Fitting an antibody to a mushroom gag domain

A phenylalanine, set in a helix just after a pair of aspartates, is the landmark of this site on the retrotransposon gag domain-containing protein of Pleurotus eryngii. Our binder is an antibody Fv. All structures and outcomes here are model predictions, and experiments might tell a different story.

The target: MDWDTYKEQMRSIFLPVNSEYTTRMSILRMKQGSRPFIDYTLDVMGKNNLLARTDSFMNDDFIRNAIEAGMEADLAVECHRENTNSVVAFKAWMDEVKHLDEKR

The starting antibody: VH: QVQLVQSGAEMKKPGASVKVSCKASGYIFIFHNMHWVRQAPGQGLEWMGWIIIFTGKTNYAQKFQDWVTMTRDTSINTAYMELRLRSDDTAVYYCARLHQGDSENEEDDWGQGTLVTVSS VL: DIQMTQSPSFLSASVGDRVTITCRASQGISDYLAWYQQKPGKAPKLLIYAADKLHRGVPSRFGGSGSGTEFTLTISSLQPEDFATYYCQQLYRDDLTFGPGTKVEIK

Folding the sequences together gives this model.
Amino acid sequence: MDWDTYKEQMRSIFLPVNSEYTTRMSILRMKQGSRPFIDYTLDVMGKNNLLARTDSFMNDDFIRNAIEAGMEADLAVECHRENTNSVVAFKAWMDEVKHLDEKR
Amino acid sequence: QVQLVQSGAEMKKPGASVKVSCKASGYIFIFHNMHWVRQAPGQGLEWMGWIIIFTGKTNYAQKFQDWVTMTRDTSINTAYMELRLRSDDTAVYYCARLHQGDSENEEDDWGQGTLVTVSS
Amino acid sequence: DIQMTQSPSFLSASVGDRVTITCRASQGISDYLAWYQQKPGKAPKLLIYAADKLHRGVPSRFGGSGSGTEFTLTISSLQPEDFATYYCQQLYRDDLTFGPGTKVEIK
Repeated sequence: MDWDTYKEQMRSIFLPVNSEYTTRMSILRMKQGSRPFIDYTLDVMGKNNLLARTDSFMNDDFIRNAIEAGMEADLAVECHRENTNSVVAFKAWMDEVKHLDEKR
Repeated sequence: QVQLVQSGAEMKKPGASVKVSCKASGYIFIFHNMHWVRQAPGQGLEWMGWIIIFTGKTNYAQKFQDWVTMTRDTSINTAYMELRLRSDDTAVYYCARLHQGDSENEEDDWGQGTLVTVSS
Repeated sequence: DIQMTQSPSFLSASVGDRVTITCRASQGISDYLAWYQQKPGKAPKLLIYAADKLHRGVPSRFGGSGSGTEFTLTISSLQPEDFATYYCQQLYRDDLTFGPGTKVEIK
């Protein structure tokens, strides 16, 4: 899914407070860059925790989509090669991707 | 309060298709996945697949891969399951939000079920 | 491709009995296992998630244990409302398969 389409879908969601919308949009813009996958995902999840106890809190599947969209391209290629998409459990998926990131 | 309200019972012949609807309320529809589970009379639960509501991406059980289509319409908070029917597809079809191991999201919400009867 | 089995398929018990139901996965699924209760004509209800965690509102007489490939559901003192069919489900990967079910009947 391209980035502009993803952002447009988020805009269609009812946002009760402006700071919650800004926080969600900042999560969607995050990129792994040069940092280890684990540091990137902890940063994403940490920002999502700012939305805890609100209707704007994003579940694991939504966070996984954001993480996949922002992960480093070479890591994403490795994830496809190793078929990590078949892992449904969020924490197990993160652990497998973390291991792939550490190997490269 | 979360509610999943499904379309009514259907009587179909083999070779026809059925499209079951599941209208969601009480939560932010696009933040959650939707699973489809069926149960033939007197039989156990059979997982058919799931759809990521936000993206529309689907994951079908291998048994149903060429037979089922799961879609959604986010403008009316409704998920759909369409199945190309064979004579052994008589079952109650459920939509459900299932708990997927995340301790912070204890999802356990099921539609009332839709009986689809396939008779020759 | 993870196969789930349950034993026993049928169980006859009296009110007050301790009941144990076993679920096996054909490969390791860590603790990504759920237990459901279903009564005739009703949708299933979640009892246990993550192998051993009680879903909210579920009575404390229900308990789950196990990891990897072998899991148990225990009802410490069977009540009249517990006569139902119980299913496990793996939620780790691939097809999120259910076990075949264990029917608990009144003796």

Numbering runs sequentially along each chain. Antibody residues carry VH or VL, and all others belong to the target. At the outset, VH Phe31 and VH Phe54 rest against that landmark, Phe62, while VL meets the stretch from Ser86 to Glu96.

Would you expect VH E104F + VL R93Q to loosen the antibody's hold? Yes, the predicted hold loosens. VH Glu104 has no lasting contact, but VL Arg93 hydrogen-bonds to Ser86, lies against Val87 and forms a salt bridge with Glu96. The mutant has no reliable pose, and this round cannot separate the two mutations.

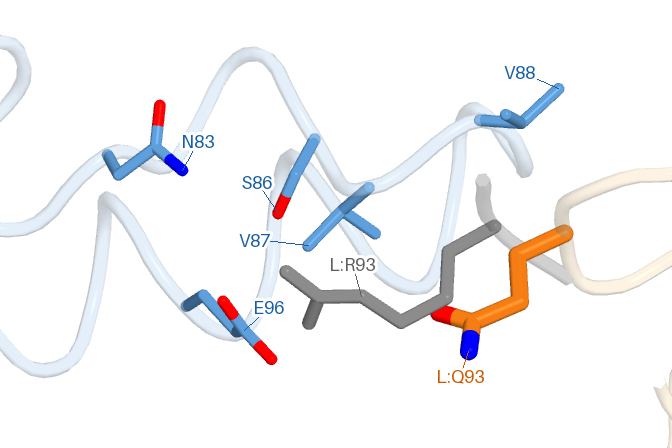
VL R93Q near Ser86, Val87 and Glu96, with the old side chain gray, the new one orange and target residues blue. Here and below, any dashes link polar atoms that lie close in one sampled model; the text goes by what most predictions agree on, which may be fewer bonds.

After VL R93Q alone, how well does the antibody bind? Probably less well than before, by the prediction, and again the pose is uncertain. Glutamine can hydrogen-bond but is shorter and uncharged, which suggests that arginine's reach and its pairing with Glu96 matter.

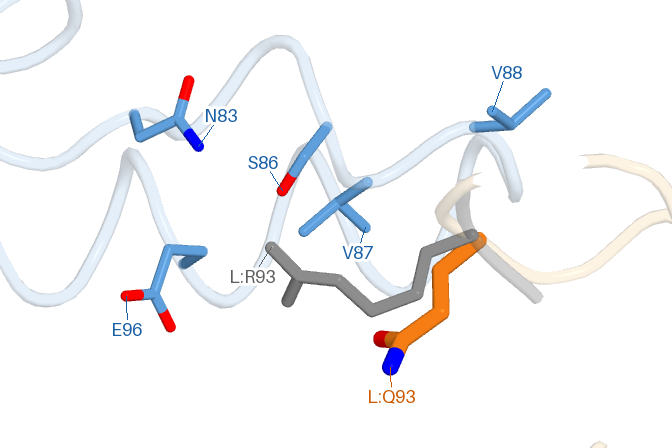
VL R93Q beside Ser86, Val87 and Glu96.

Is VH Q100E likely to strengthen binding? No, it is predicted to weaken it. VH Gln100 only grazes Asp61 and Val88, and the mutant cannot be placed with confidence. Glutamate has nearly the same shape, so repulsion from Asp61 is a plausible cause.

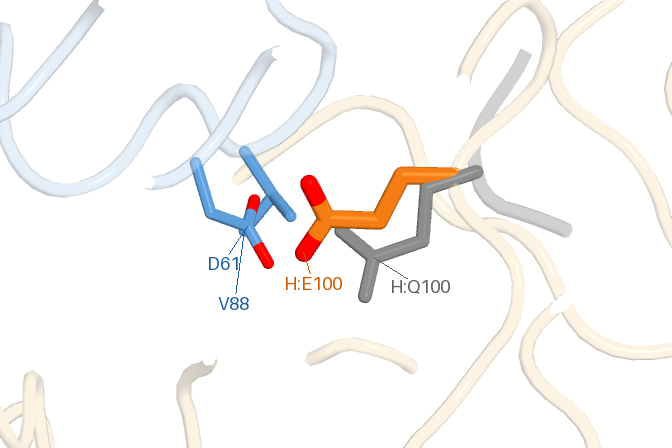
VH Q100E beside Asp61 and Val88.

Is VH T55Q + VL L91Y an upgrade? Yes, a predicted upgrade, and it becomes the current lead. VH position 55 just brushes Asn65 either way. VL Leu91 hardly reaches Val88 and Ala89, whereas the tyrosine makes a backbone-to-backbone hydrogen bond with Ala89. New backbone bonds also join VH Asn33 to Asp61, VH Gln100 to Phe90 and VH Asp102 to Asp60. The loops may be seating better, though neither mutation can claim the credit alone.

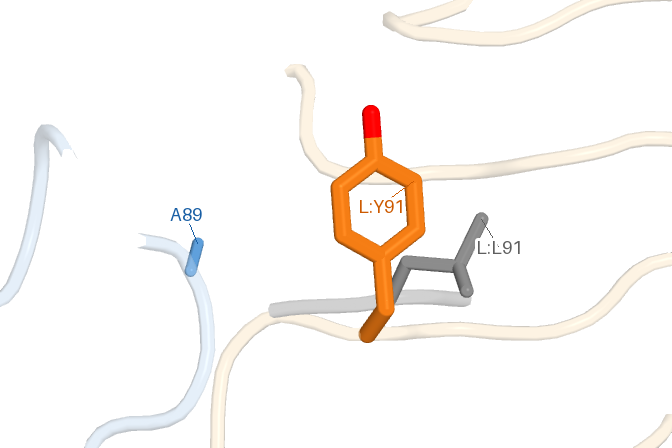
VL L91Y beside Ala89.

Would you expect VH H32R + VH Q100T to loosen the hold? No, the modelled hold tightens, and both join the current lead. VH Arg32 still lies against Asn59 but trades histidine's hydrogen bond there for a salt bridge with Asp61. VH Thr100 preserves the contact with Val88 and the backbone bond to Phe90. VH Glu107 leaves Asn59 and Asp61, while VH Glu106 and VH Asp102 bond to the backbones of Asp60 and Lys91, respectively. Better charge matching around Asp61 may explain the pair's gain.

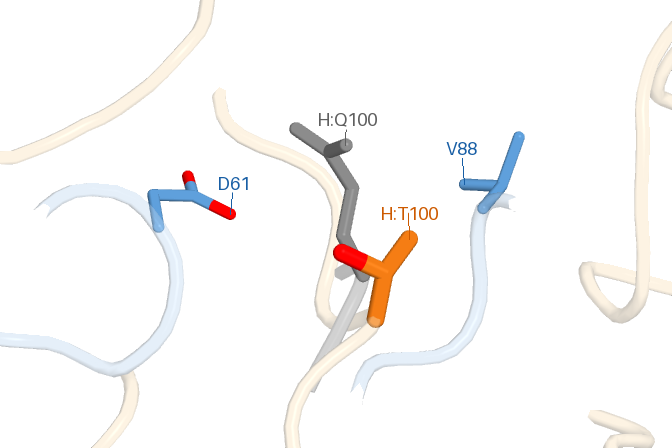
VH Q100T beside Asp61 and Val88.

How does the antibody fare after VH E106D + VL Y32K? Its predicted binding is weaker. The shorter VH Asp106 swaps the bond to Asp60's backbone for one to Asn59, yet stays near Asp60's negative charge. VL Lys32 keeps touching Ala89 but loses tyrosine's packing and hydrogen bond at Ala92. Either loss could be responsible.

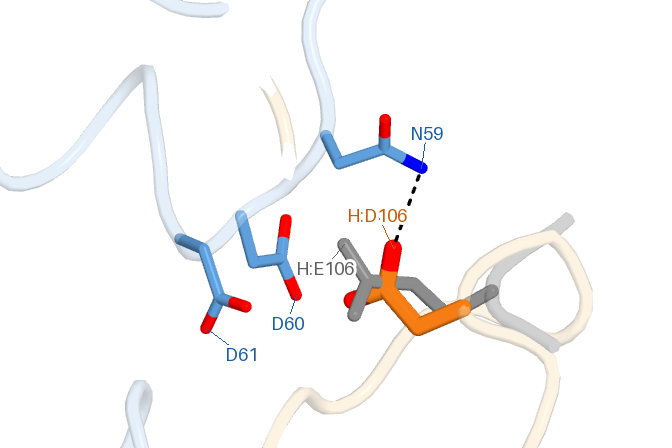
VH E106D beside Asn59, Asp60 and Asp61.

Is VH I30M + VL Y32F likely to strengthen binding? No, it is probably neutral in the model, so the current lead stays. VH Met30 lets go of Phe62, and VL Tyr92 loses its bond to Glu96. VL Phe32 has no hydroxyl to bond with Ala92, but it covers Ala89 and Ala92 and adds Lys91. The ring may matter more here than the hydroxyl.

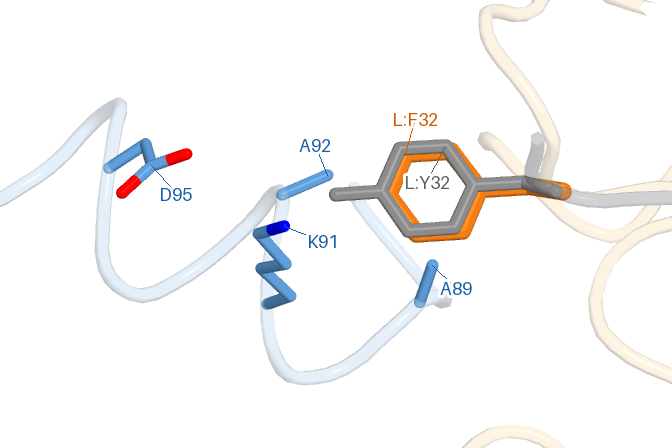
VL Y32F beside Ala89, Lys91 and Ala92.

Is VH N33H + VL R93M an upgrade? No, it is a large predicted downgrade. VH His33 keeps asparagine's packing and backbone bond at Asp61. VL Met93, long but uncharged, loses the Glu96 salt bridge and Ser86 hydrogen bond and only skims the surface. VL Tyr92 also releases Glu96. Together with the glutamine result, this points toward losing the arginine, although the histidine may contribute.

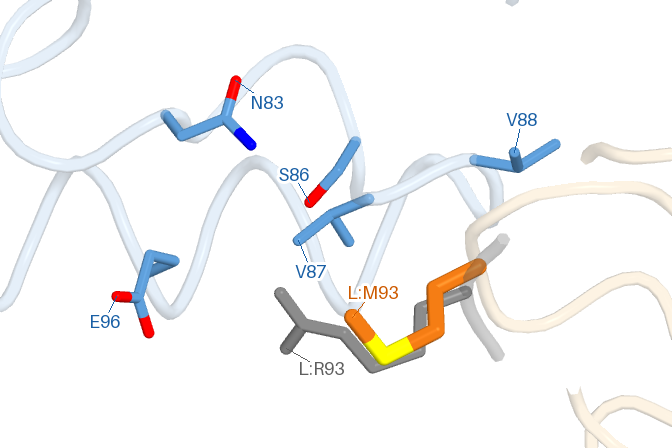
VL R93M beside Ser86, Val87 and Glu96.

Would you expect VH F31L + VH D102E to loosen the hold? Yes, the computed hold loosens. VH Leu31 keeps Met58 and Phe62 and gains a backbone bond to Asn59, but loses Arg24. VH Glu102 retains its backbone bond to Asp60 while losing the bond to Lys91's backbone, and VH Glu106 slips off Asp60. Even conservative swaps can apparently unsettle neighbouring contacts.

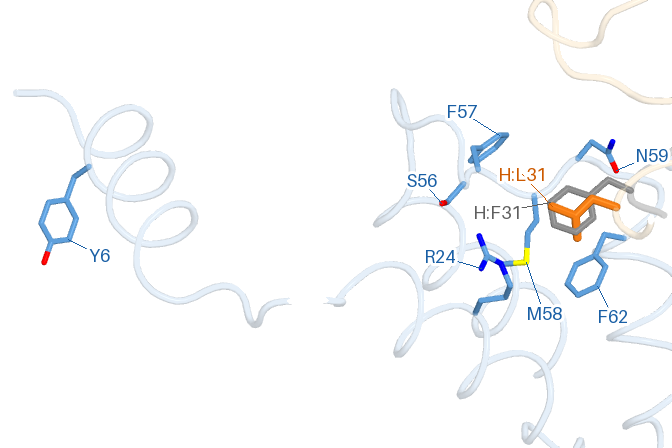
VH F31L beside Arg24, Met58, Asn59 and Phe62.

After VH D102Y + VL D94P, how well does the antibody bind? Far less well, the prediction says. VH Tyr102 removes a negative charge near Asp60 and rests on Phe90 and Lys91, though without the hydrogen bond to Lys91. VL Pro94 loses aspartate's backbone bond to Ser86, and VL Tyr92 loses its bonds to Val88, Ala89 and Glu96. Proline has no backbone NH and restricts a loop's shape, so it may be disrupting this whole pairing.

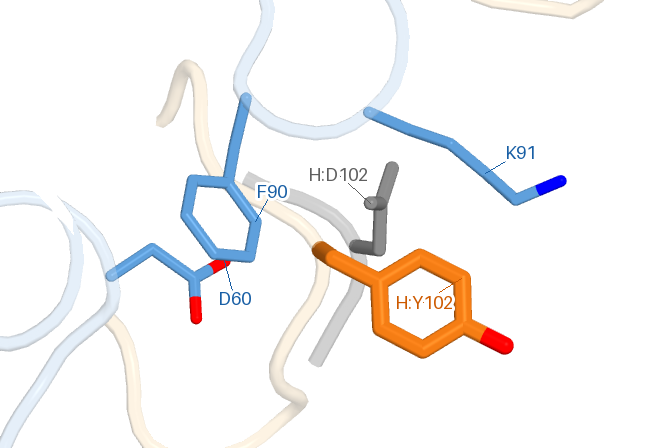
VH D102Y beside Asp60, Phe90 and Lys91.

Is VH I30W + VH E106S likely to strengthen binding? No, weaker binding is predicted. VH Trp30 touches Phe62 as isoleucine does, finding no new partner for its bulk. VH Ser106 sheds the negative charge near Asp60 and Asp61, but also every stable contact. As with aspartate, a shorter side chain misses Asp60's backbone, so glutamate's reach may outweigh its awkward charge.

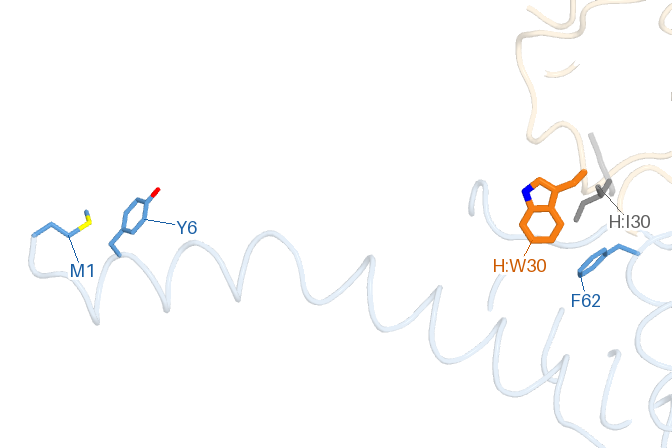
VH I30W beside Met1, Tyr6 and Phe62.

Is VH R32Y an upgrade? No, the model makes it a downgrade. Tyrosine still lies against Asn59 but cannot form the salt bridge to Asp61. VH Thr100 picks up a hydrogen bond to Asp61, while VH Glu106 loses its grip on Asp60. This single mutation supports the value of a positive charge here.

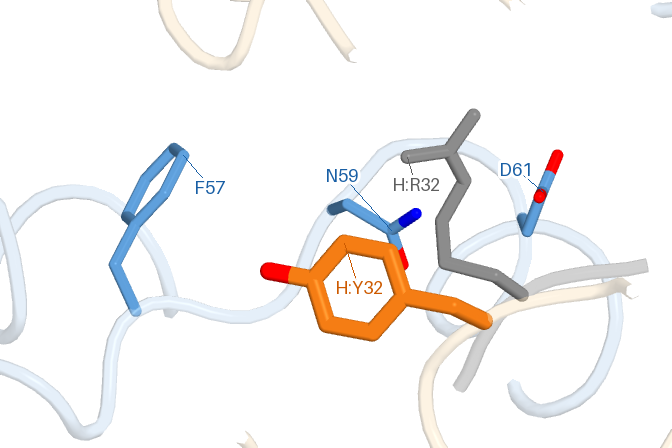
VH R32Y beside Phe57, Asn59 and Asp61.

Would you expect VH H99R to loosen the hold? No, it is predicted to tighten it, and the mutation joins the current lead. Neither histidine nor arginine makes lasting contact with the target, so direct contacts cannot explain this. Nearby, VH Ser103 gains a hydrogen bond to Asp60, VH Arg32 settles against Asp61, and VH Asp102 withdraws from Lys91 and from Asp60's charge. The arginine may reshape this acidic loop or offset its charge.

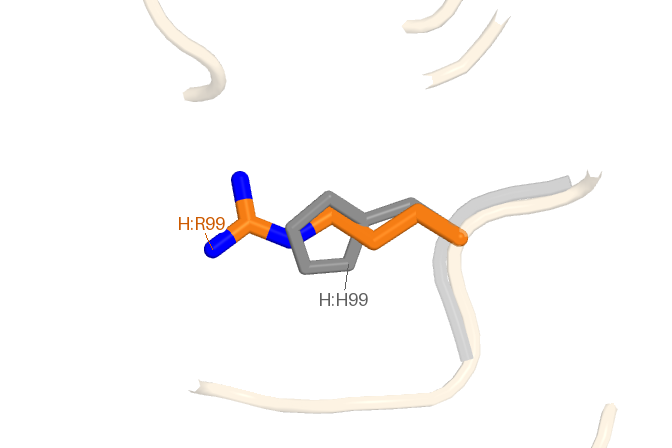
VH H99R, with no target residue close enough to be drawn.

Where does binding stand after VH F31S + VH F54Y? About where it was, as modelled, and the current lead is kept. VH Ser31 gives up Met58, still touches Phe62 and hydrogen-bonds to Asn59. VH Tyr54 keeps Asn65 but leaves Phe62 for Met1, Trp3 and Tyr6, with a backbone bond to Met1. VH Ile30 also leaves Phe62. Gains and losses seem to cancel.

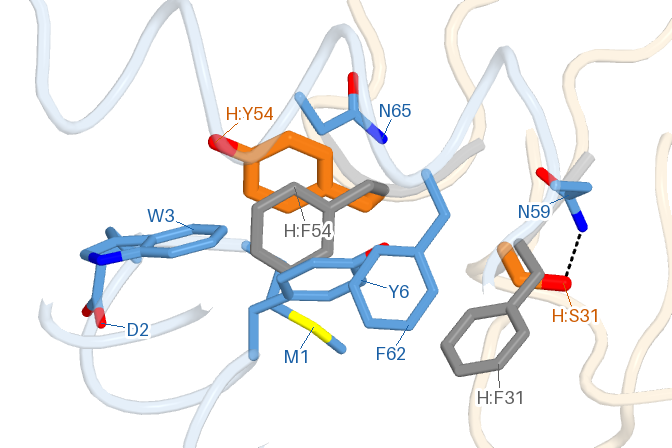
VH F31S + VH F54Y near Met1, Trp3, Tyr6, Asn59, Phe62 and Asn65, with the old antibody laid onto the new pose.

Is VH F31K + VL D94E likely to strengthen binding? No, the prediction is about neutral, and neither is kept. VH Lys31 stays against Met58 and exchanges Phe62 for a hydrogen bond to Phe57's backbone. VL Glu94 preserves the packing and backbone bond at Ser86, as we might expect if the main chain does the work there.

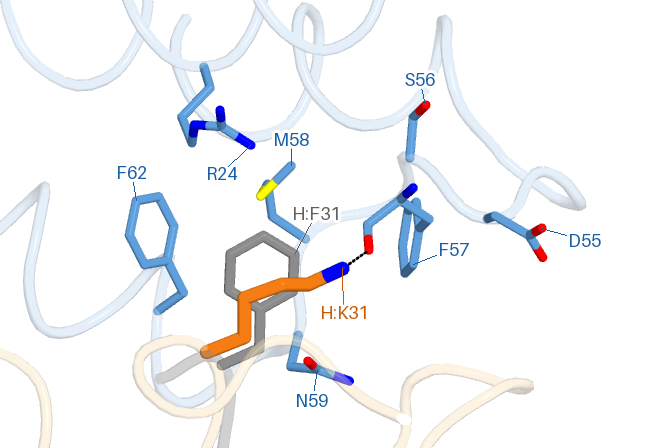
VH F31K beside Phe57, Met58 and Phe62.

The best design therefore carries VH H32R + VH T55Q + VH H99R + VH Q100T + VL L91Y. It is predicted to bind far better than the starting antibody, with a confidently modelled interface.

Its sequence: VH: QVQLVQSGAEMKKPGASVKVSCKASGYIFIFRNMHWVRQAPGQGLEWMGWIIIFQGKTNYAQKFQDWVTMTRDTSINTAYMELRLRSDDTAVYYCARLRTGDSENEEDDWGQGTLVTVSS VL: DIQMTQSPSFLSASVGDRVTITCRASQGISDYLAWYQQKPGKAPKLLIYAADKLHRGVPSRFGGSGSGTEFTLTISSLQPEDFATYYCQQYYRDDLTFGPGTKVEIK

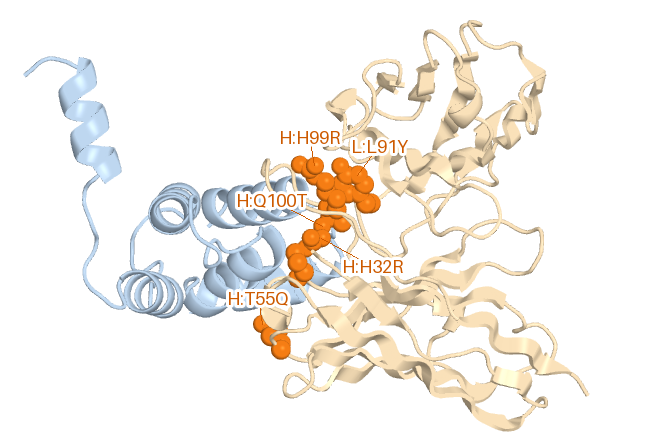
The final complex, with the target pale blue, the antibody pale orange and side chains that differ from the start as orange spheres.

So what does this target want? The predictions favor arginine at VL 93 for Glu96 and at VH 32 for Asp61, with another at VH 99 that seems to act indirectly. They favor backbone pairing from VL Tyr91, VL Tyr92 and VL Asp94 to Ser86, Val88 and Ala89, a neutral residue at VH 100 against Val88 and Phe90, and an aromatic ring at VL 32 over Ala89 and Ala92. Around Asp60, they favor keeping VH Asp102, VH Ser103 and the long VH Glu106. Hydrophobic residues at VH 30, 31 and 54 cover Phe62, though that patch tolerates some exchange.

The predictions argue against removing the charge at VL 93 or VH 32 and against glutamate at VH 100. Less certainly, since these come only in paired mutations, they discourage proline at VL 94, lysine at VL 32 and a shorter side chain at VH 106.